Side-chain edits in a nanobody directed at a bacterial YCII-related domain

The starting design was a 120-residue nanobody set against a bacterial YCII-related domain-containing protein. All structures and outcomes here were computed, and none has been tested by experiment. Residues are numbered sequentially along each chain, not by an antibody scheme.

Target sequence: MPFMVLAYDGKDAEAPVRRQGARPAHFARVAPEAESGRLLIGGPLTDADGRMIGSMMVLDLPDEAAVHAWLADDPYVRQEVWKDISILPFQVAPLKYRPLSTG

Starting nanobody: QVQLQESGGGLVQPGGSLRLSCAASGSISGIILMGWYRQAPGKQREQVATILSGGATIYADSVKGRFTISRDNAKNTVYLQMNSLKPEDTAVYYCNALSRISPTRVTTSWGQGTQVTVSS

The predicted pose of the binder on its target:
């Protein structure tokens, strides 16, 4: 069952430093989640100046309690990067999506 | 807003025991889960144990069978019973809560941490 997760970083001056420090661990955690299909899509949110201010992802998990447990172990939660998190049930429209460039 | 206050840390010999407490106050009705995390010097903060509002528990492999998380709902307090302590358990232990603040939004809260030192 897909869930859309919109997670914004803290608003304090140290928030970008916390994200930078946790980012290698976060990427190492989510890479196998993408391969397994538990993470369907995800990436950083940026402001108009290109600074990272949060994350968006779609998780395919049994229920919202599984989403809570998944979030509790993410390096961005452990290192106080994400502060304000929206979780909504999500349905993928049955379309043939083009591949995205991931760089 | 949820405020978290840890207590119970200290110095203990290998093989010893400690019990950590985390008292929650403020907007506690929205708490979804509470947990214990730890950070040793030079290391990243790691999850130790988590308890969901429904009572389900999660433990790090390194502490399974030695540590027990529990909750006293009347006191809005979560405990970590730490037995068979090892030098590698030395860290600052932090309490964390994930709380629902609206039907679709959750937020995190952290305590200030309590030092646990396991040394002969």
């Amino acid at each position: 069952m897909p869930f859309m997760v919109l997670a914004y970083d803290g608003k304090d001056a140290e928030a970008p430093v916390r994200r930078q420090g946790a980012r290698p661990a976060h990427f190492a955690r989510v890479a196998p989640e993408a391969e397994s299909g538990r993470l369907l899509i995800g990436g950083p949110l940026t402001d108009a100046d290109g600074r990272m201010i949060g994350s968006m992802m779609v998780l395919d998990l049994p229920d919202e309690a599984a989403v809570h447990a998944w979030l509790a172990d993410d390096p961005y939660v452990r290192q106080e990067v994400w502060k304000d998190i929206s979780i909504l049930p999500f349905q993928v429209a049955p379309l043939k999506y083009r591949p995205l460039s991931t760089g | 807003q949820v405020q978290l206050q840890e207590s119970g840390g200290g110095l203990v010999q290998p093989g010893g025991s400690l019990r950590l407490s985390c008292a929650a106050s403020g907007s506690i009705s929205g708490i979804i889960l509470m947990g214990w995390y730890r950070q040793a010097p030079g290391k990243q903060r790691e999850q130790v144990a988590t308890i969901l509002s429904g009572g389900a528990t999660i433990y790090a492999d390194s502490v399974k069978g030695r540590f027990t998380i529990s909750r006293d709902n009347a006191k809005n307090t979560v405990y970590l019973q730490m037995n068979s302590l090892k030098p590698e358990d030395t860290a600052v232990y932090y309490c964390n809560a994930l709380s629902r603040i609206s039907p679709t939004r959750v937020t995190t809260s952290w305590g200030q941490g309590t030092q646990v030192t396991v040394s002969s």

The nanobody's CDR3 ran alongside a target strand, with Thr104 and Val106 forming main-chain hydrogen bonds to target Ile87 and Ile85. Its Arg100 and Arg105 made salt bridges with target Glu64 and Asp84. On a neighbouring target helix, His68 lay against binder Ile32, Leu33 and Leu98. Framework residues Tyr37, Gln44, Arg45 and Trp110 met the target around Ala72, Arg78, Gln79 and Glu80. Each candidate carried one edit to the parent, the best design up to that point.

1. L33P, compared with the parent, was predicted to reduce affinity. Proline at this CDR1 position still touched target His68, but binder Leu98 no longer did, and hydrogen bonds elsewhere were rearranged. A short ring that restricts the backbone may support this part of the interface less well than leucine.

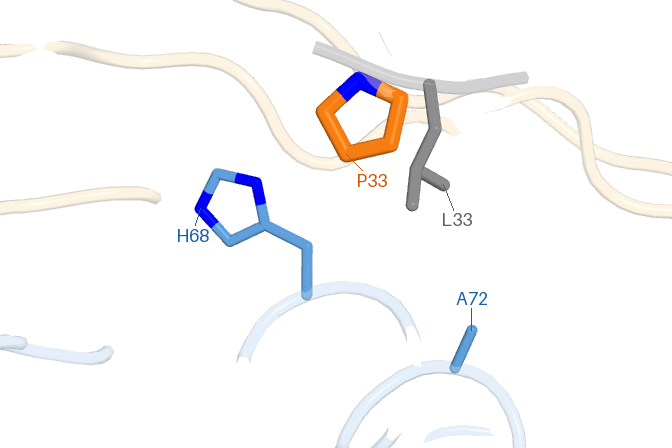
L33P beside target His68 and Ala72, with the old side chain gray, the new one orange and target residues blue. These views use one predicted model apiece and draw its polar contacts as dashes; a bond that most other predictions lack is treated as absent in the text.

2. With T108A, predicted affinity stayed about level with the parent's. This CDR3 threonine had only grazed target Val77, Trp82 and Lys83, and alanine grazed Val77 alone. Binder Gln44 lost its hydrogen bond to target Gln79 at no evident cost. Threonine apparently contributed little in this parent, which was kept.

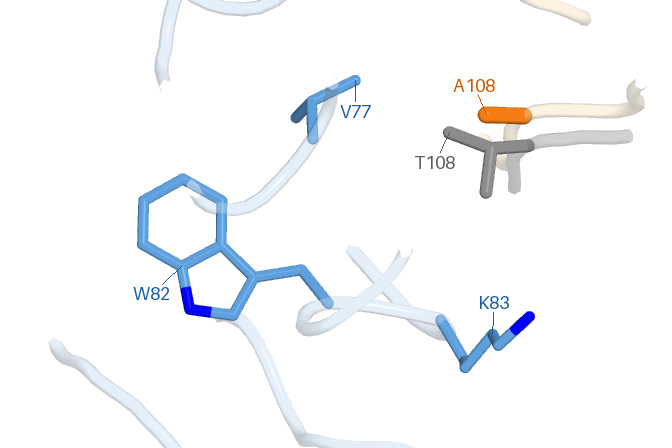
T108A with target Val77, Trp82 and Lys83.

3. For R100N, the computed change in binding was a large decrease. The CDR3 arginine had formed a salt bridge with target Glu64, and without it no reliable pose emerged. Asparagine is shorter and uncharged, so the loss of that ion pair is the likely cause.

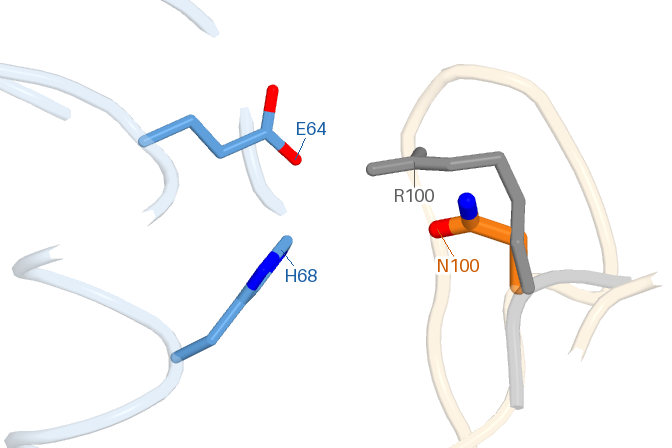
R100N laid onto the parent's pose, with target Glu64 and His68.

4. L33V was expected to bind more weakly than the parent. Valine kept the contact with target His68, while binder Val106 stopped packing against target Ile85. The contacts give no clear explanation, although valine, like proline, lacks the reach of leucine.

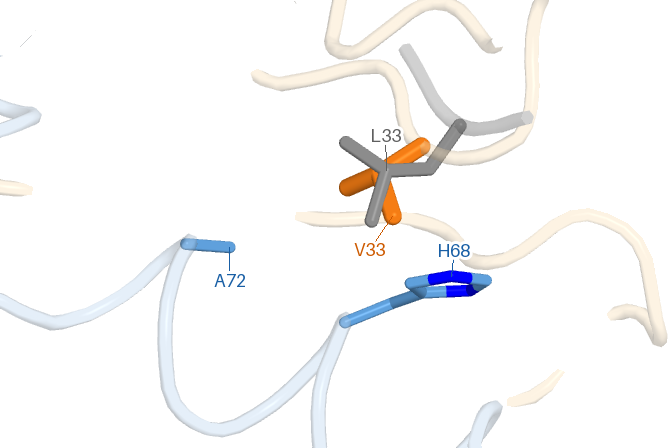
L33V with target His68 and Ala72.

5. After I32T, modelled affinity was essentially retained. Threonine in CDR1 still rested against target His68 and added a hydrogen bond to it. Binder Leu52 and Val106 gained packing on target Ala65 and His68, respectively, while the bond from binder Gln44 to target Gln79 disappeared. Histidine can accommodate polar or nonpolar neighbours, and the exchange seemed even. Ile32 stayed.

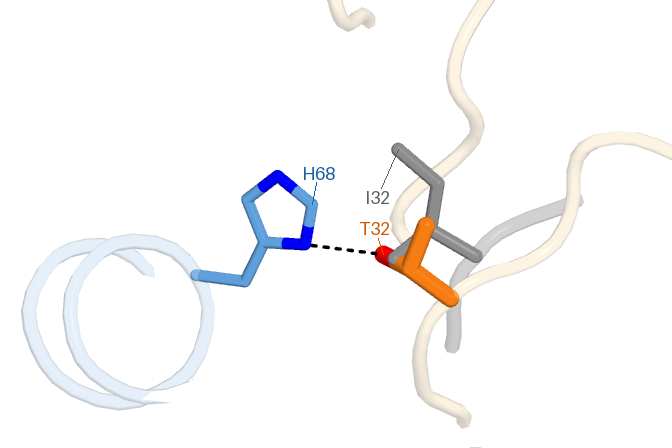
I32T with target His68.

6. T104P produced a decrease in predicted binding. Proline preserved both the main-chain bond to target Ile87 and the packing on Leu88. However, the adjacent binder Arg105 came away from target Ser86, and binder Gln44 switched from target Gln79 to the backbone of Gly21. Proline may have strained the CDR3 segment that pairs with the target strand.

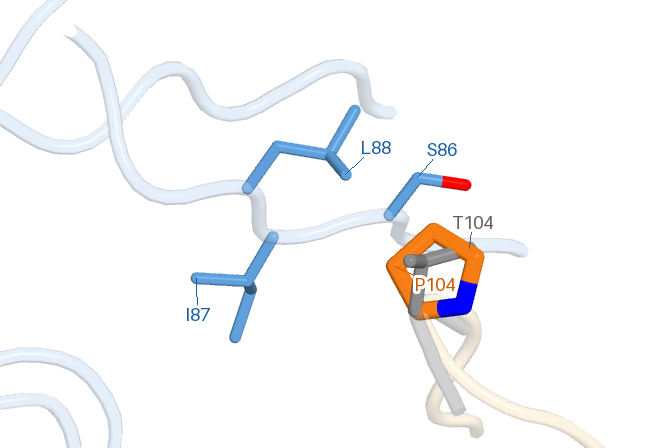
T104P with target Ser86, Ile87 and Leu88.

7. L98F was predicted to enhance affinity greatly over the parent. The CDR3 leucine had touched target His68, whereas phenylalanine lay against Leu71, Ala72 and Val77. Binder Leu52 also reached target Ala65, although binder Val106 lost its packing on target Ile85 and Ile87. The larger ring probably covered a hydrophobic patch that leucine could not fill. This candidate became the parent.

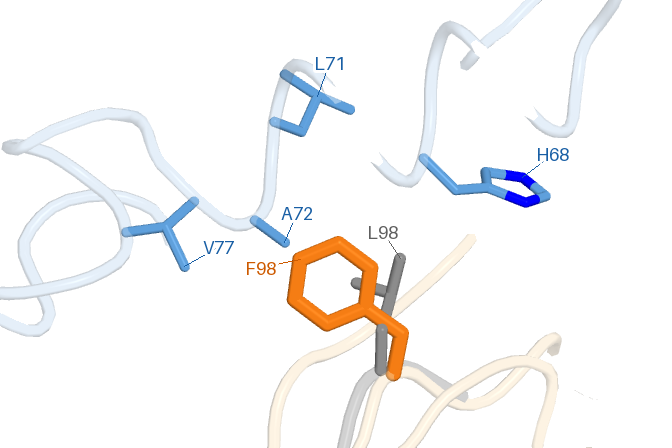
L98F with target His68, Leu71, Ala72 and Val77.

8. With L33E, computed affinity fell far below the parent's. Leucine had packed against target His68, but the glutamate candidate could not be placed with confidence. A carboxylate is costly to bury, and it probably suited a surface that includes target Ala69 and Ala72 poorly.

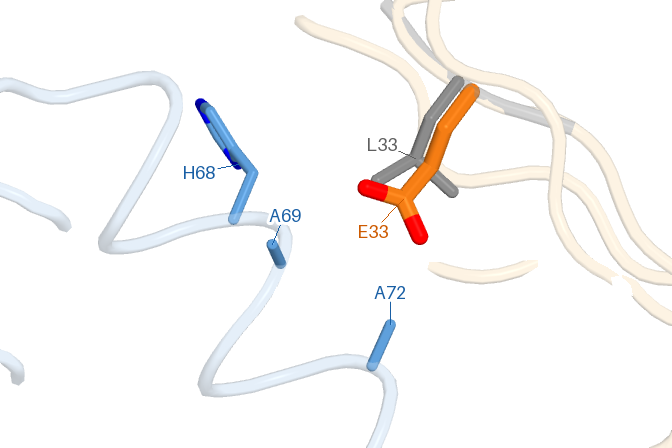
L33E with target His68, Ala69 and Ala72.

9. For T108A, now made alongside Phe98, the predicted change in binding was a large decrease. In this parent, the main chain of Thr108 was hydrogen-bonded to target Lys83, which alanine only brushed. New contacts from binder Arg45 and Val106 did not compensate. Alanine has the same backbone groups, so the β-branched threonine probably helped hold them in position. An edit tolerated in one parent can thus be costly in another.

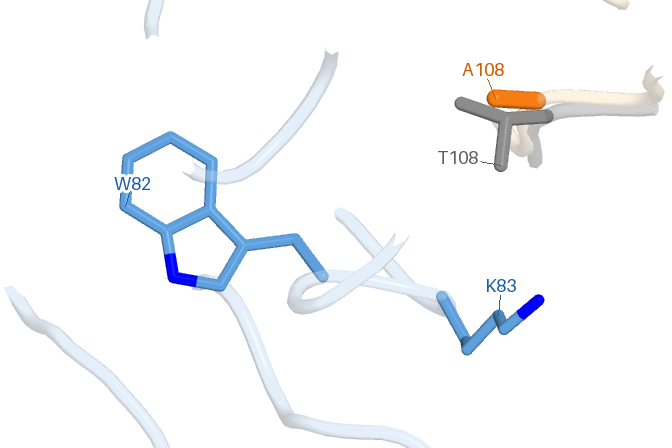
T108A with target Trp82 and Lys83.

10. T107N was expected to preserve the parent's affinity. The CDR3 threonine had scarcely met target Lys83, while asparagine formed hydrogen bonds to the Lys83 backbone and to Asp84. Binder Leu52 lost contact with target Ala65. The new bonds may merely have replaced bonds to water, and the edit was not carried forward.

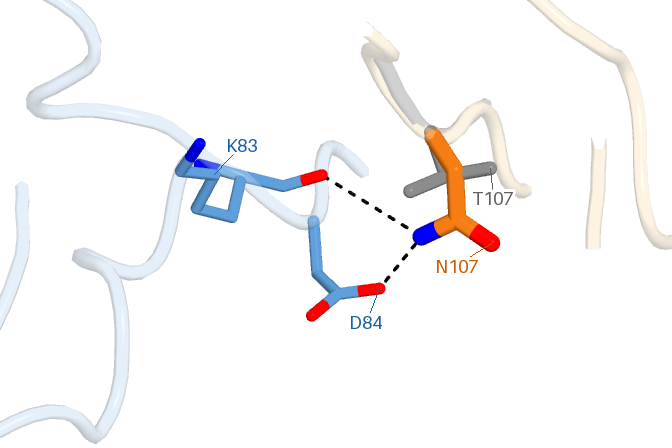
T107N with target Lys83 and Asp84.

11. After I58V, predicted affinity remained about the same. Isoleucine in CDR2 had rested on target Ala69, and the shorter valine made no persistent contact. That interaction therefore seemed dispensable, though the parent was kept.

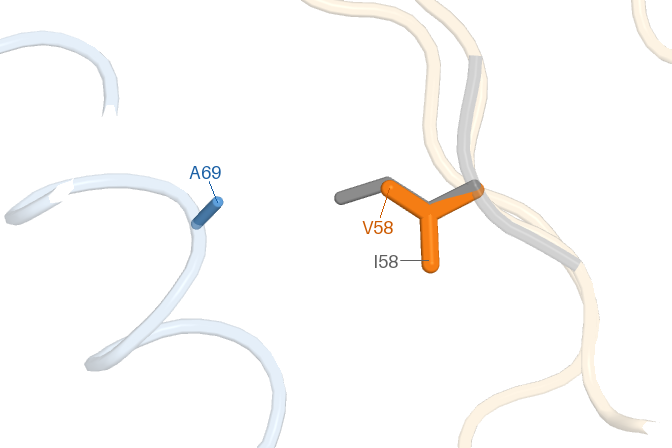
I58V with target Ala69.

12. T104Y brought little change in modelled binding. Tyrosine kept the main-chain bond to target Ile87 and the packing on Leu88, and binder Thr107 gained contact with target Asp84. Together with the proline result, this suggested that backbone geometry mattered more here than side-chain size. Thr104 stayed.

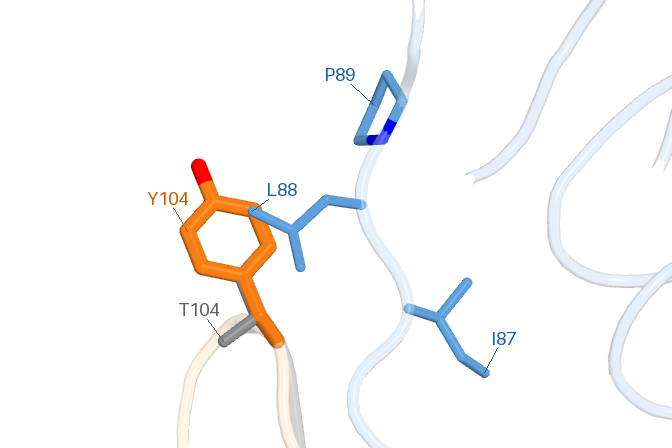
T104Y with target Ile87, Leu88 and Pro89.

13. V106I, compared with the parent, was predicted to enhance affinity. Valine had been held only by main-chain pairing with target Ile85, and isoleucine added packing against the same residue. Binder Phe98 also gained contact with target His68. The extra carbon probably filled space while retaining the β-branching that suits a strand. This candidate became the parent.

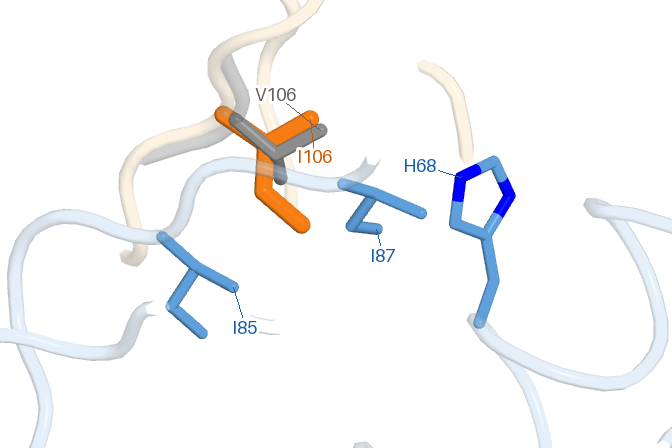
V106I with target His68, Ile85 and Ile87.

14. With the reversion F98L, predicted affinity was greatly diminished. Phenylalanine had covered target His68, Leu71, Ala72 and Val77, but leucine held no lasting contact. Binder Ile58 left target Ala69, and binder Thr108 lost its bonds to the backbone of target Trp82 and Lys83. The ring thus appeared to steady the surrounding interface, even with Ile106 present.

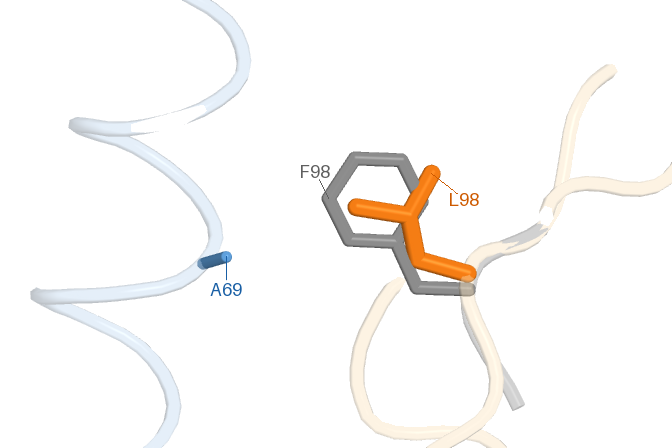
F98L with target Ala69, the parent laid onto the candidate's pose.

15. For G30N, the computed change in binding was negligible. Neither residue at this CDR1 position made steady contact with the target, so the added amide presumably had no partner there. Gly30 stayed.

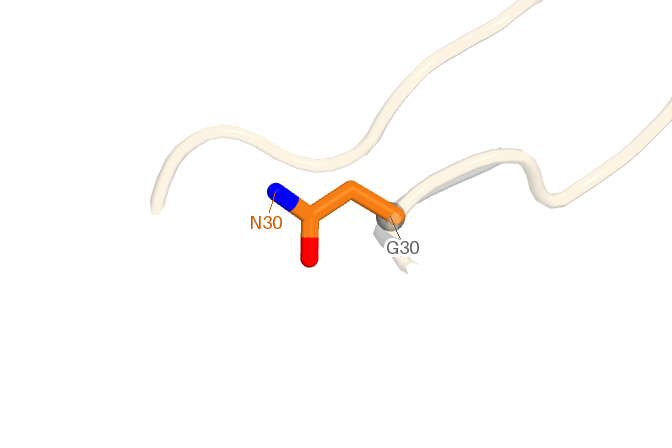
G30N, with no target residue close enough to be drawn.

16. I106T was predicted to bind far more weakly than the parent. Both the packing and the main-chain bond to target Ile85 vanished, and the nanobody adopted a different pose. Threonine is β-branched like valine and isoleucine, so this site appeared to need a nonpolar side chain as well as that shape.

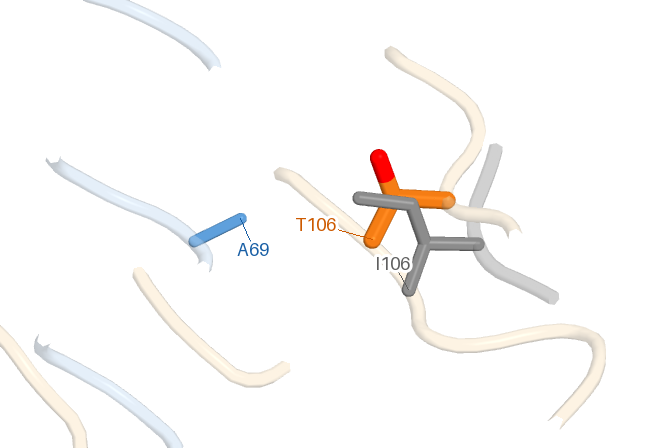
I106T with target Ala69, the parent laid onto the candidate's pose.

17. After T108I, predicted affinity improved over the parent's. Isoleucine gave up threonine's hydrogen bond to the backbone of target Trp82, kept the main-chain pairing with Lys83, and packed against Val77. It probably maintained the strand-like shape while extending the hydrophobic contact around binder Phe98. The edit was kept.

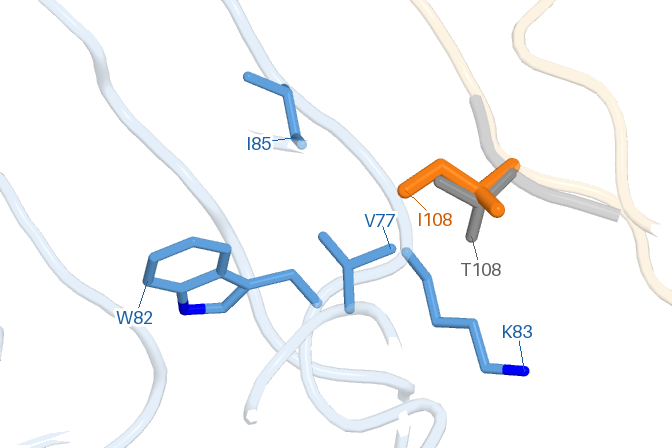
T108I with target Val77, Trp82, Lys83 and Ile85.

The best design combined L98F, V106I and T108I. It had a confidently modelled interface and was predicted to bind far better than the starting nanobody.

Final nanobody: QVQLQESGGGLVQPGGSLRLSCAASGSISGIILMGWYRQAPGKQREQVATILSGGATIYADSVKGRFTISRDNAKNTVYLQMNSLKPEDTAVYYCNAFSRISPTRITISWGQGTQVTVSS

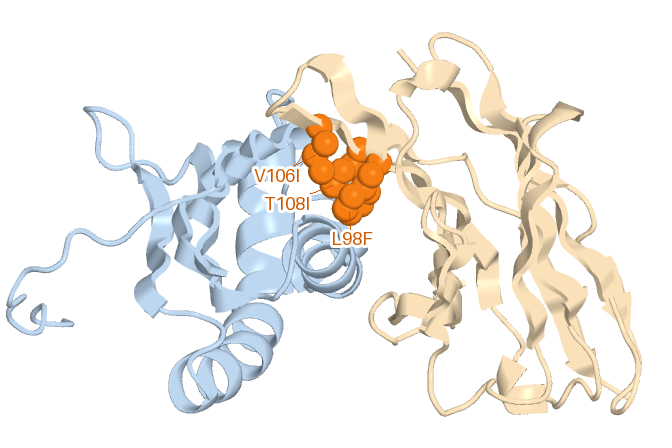
The final complex, with the target pale blue, the binder pale orange and the side chains that differ from the start as orange spheres.

For this target, the predictions favor a CDR3 that pairs with the strand from Lys83 to Ile87 and places nonpolar bulk against the adjoining helical surface. Binder position 98 is best served by phenylalanine, covering target His68, Leu71, Ala72 and Val77. Binder positions 106 and 108 favor isoleucine, which combines main-chain pairing with packing on target Ile85 and Val77, respectively. The binder should also keep Arg100 opposite target Glu64 and Leu33 against target His68. Its Arg105 and framework contacts persisted but were never tested by an edit.

The predictions disfavor shorter or acidic residues at binder position 33, loss of the arginine at 100, proline at 104 and a polar residue at 106. They also disfavor leucine at 98 and, once Phe98 is present, alanine at 108. Binder positions 30, 32, 58 and 107 tolerated the edits tried, and 104 accepted tyrosine. Added side-chain hydrogen bonds brought no clear predicted gain, whereas each improvement came with new hydrophobic packing from CDR3.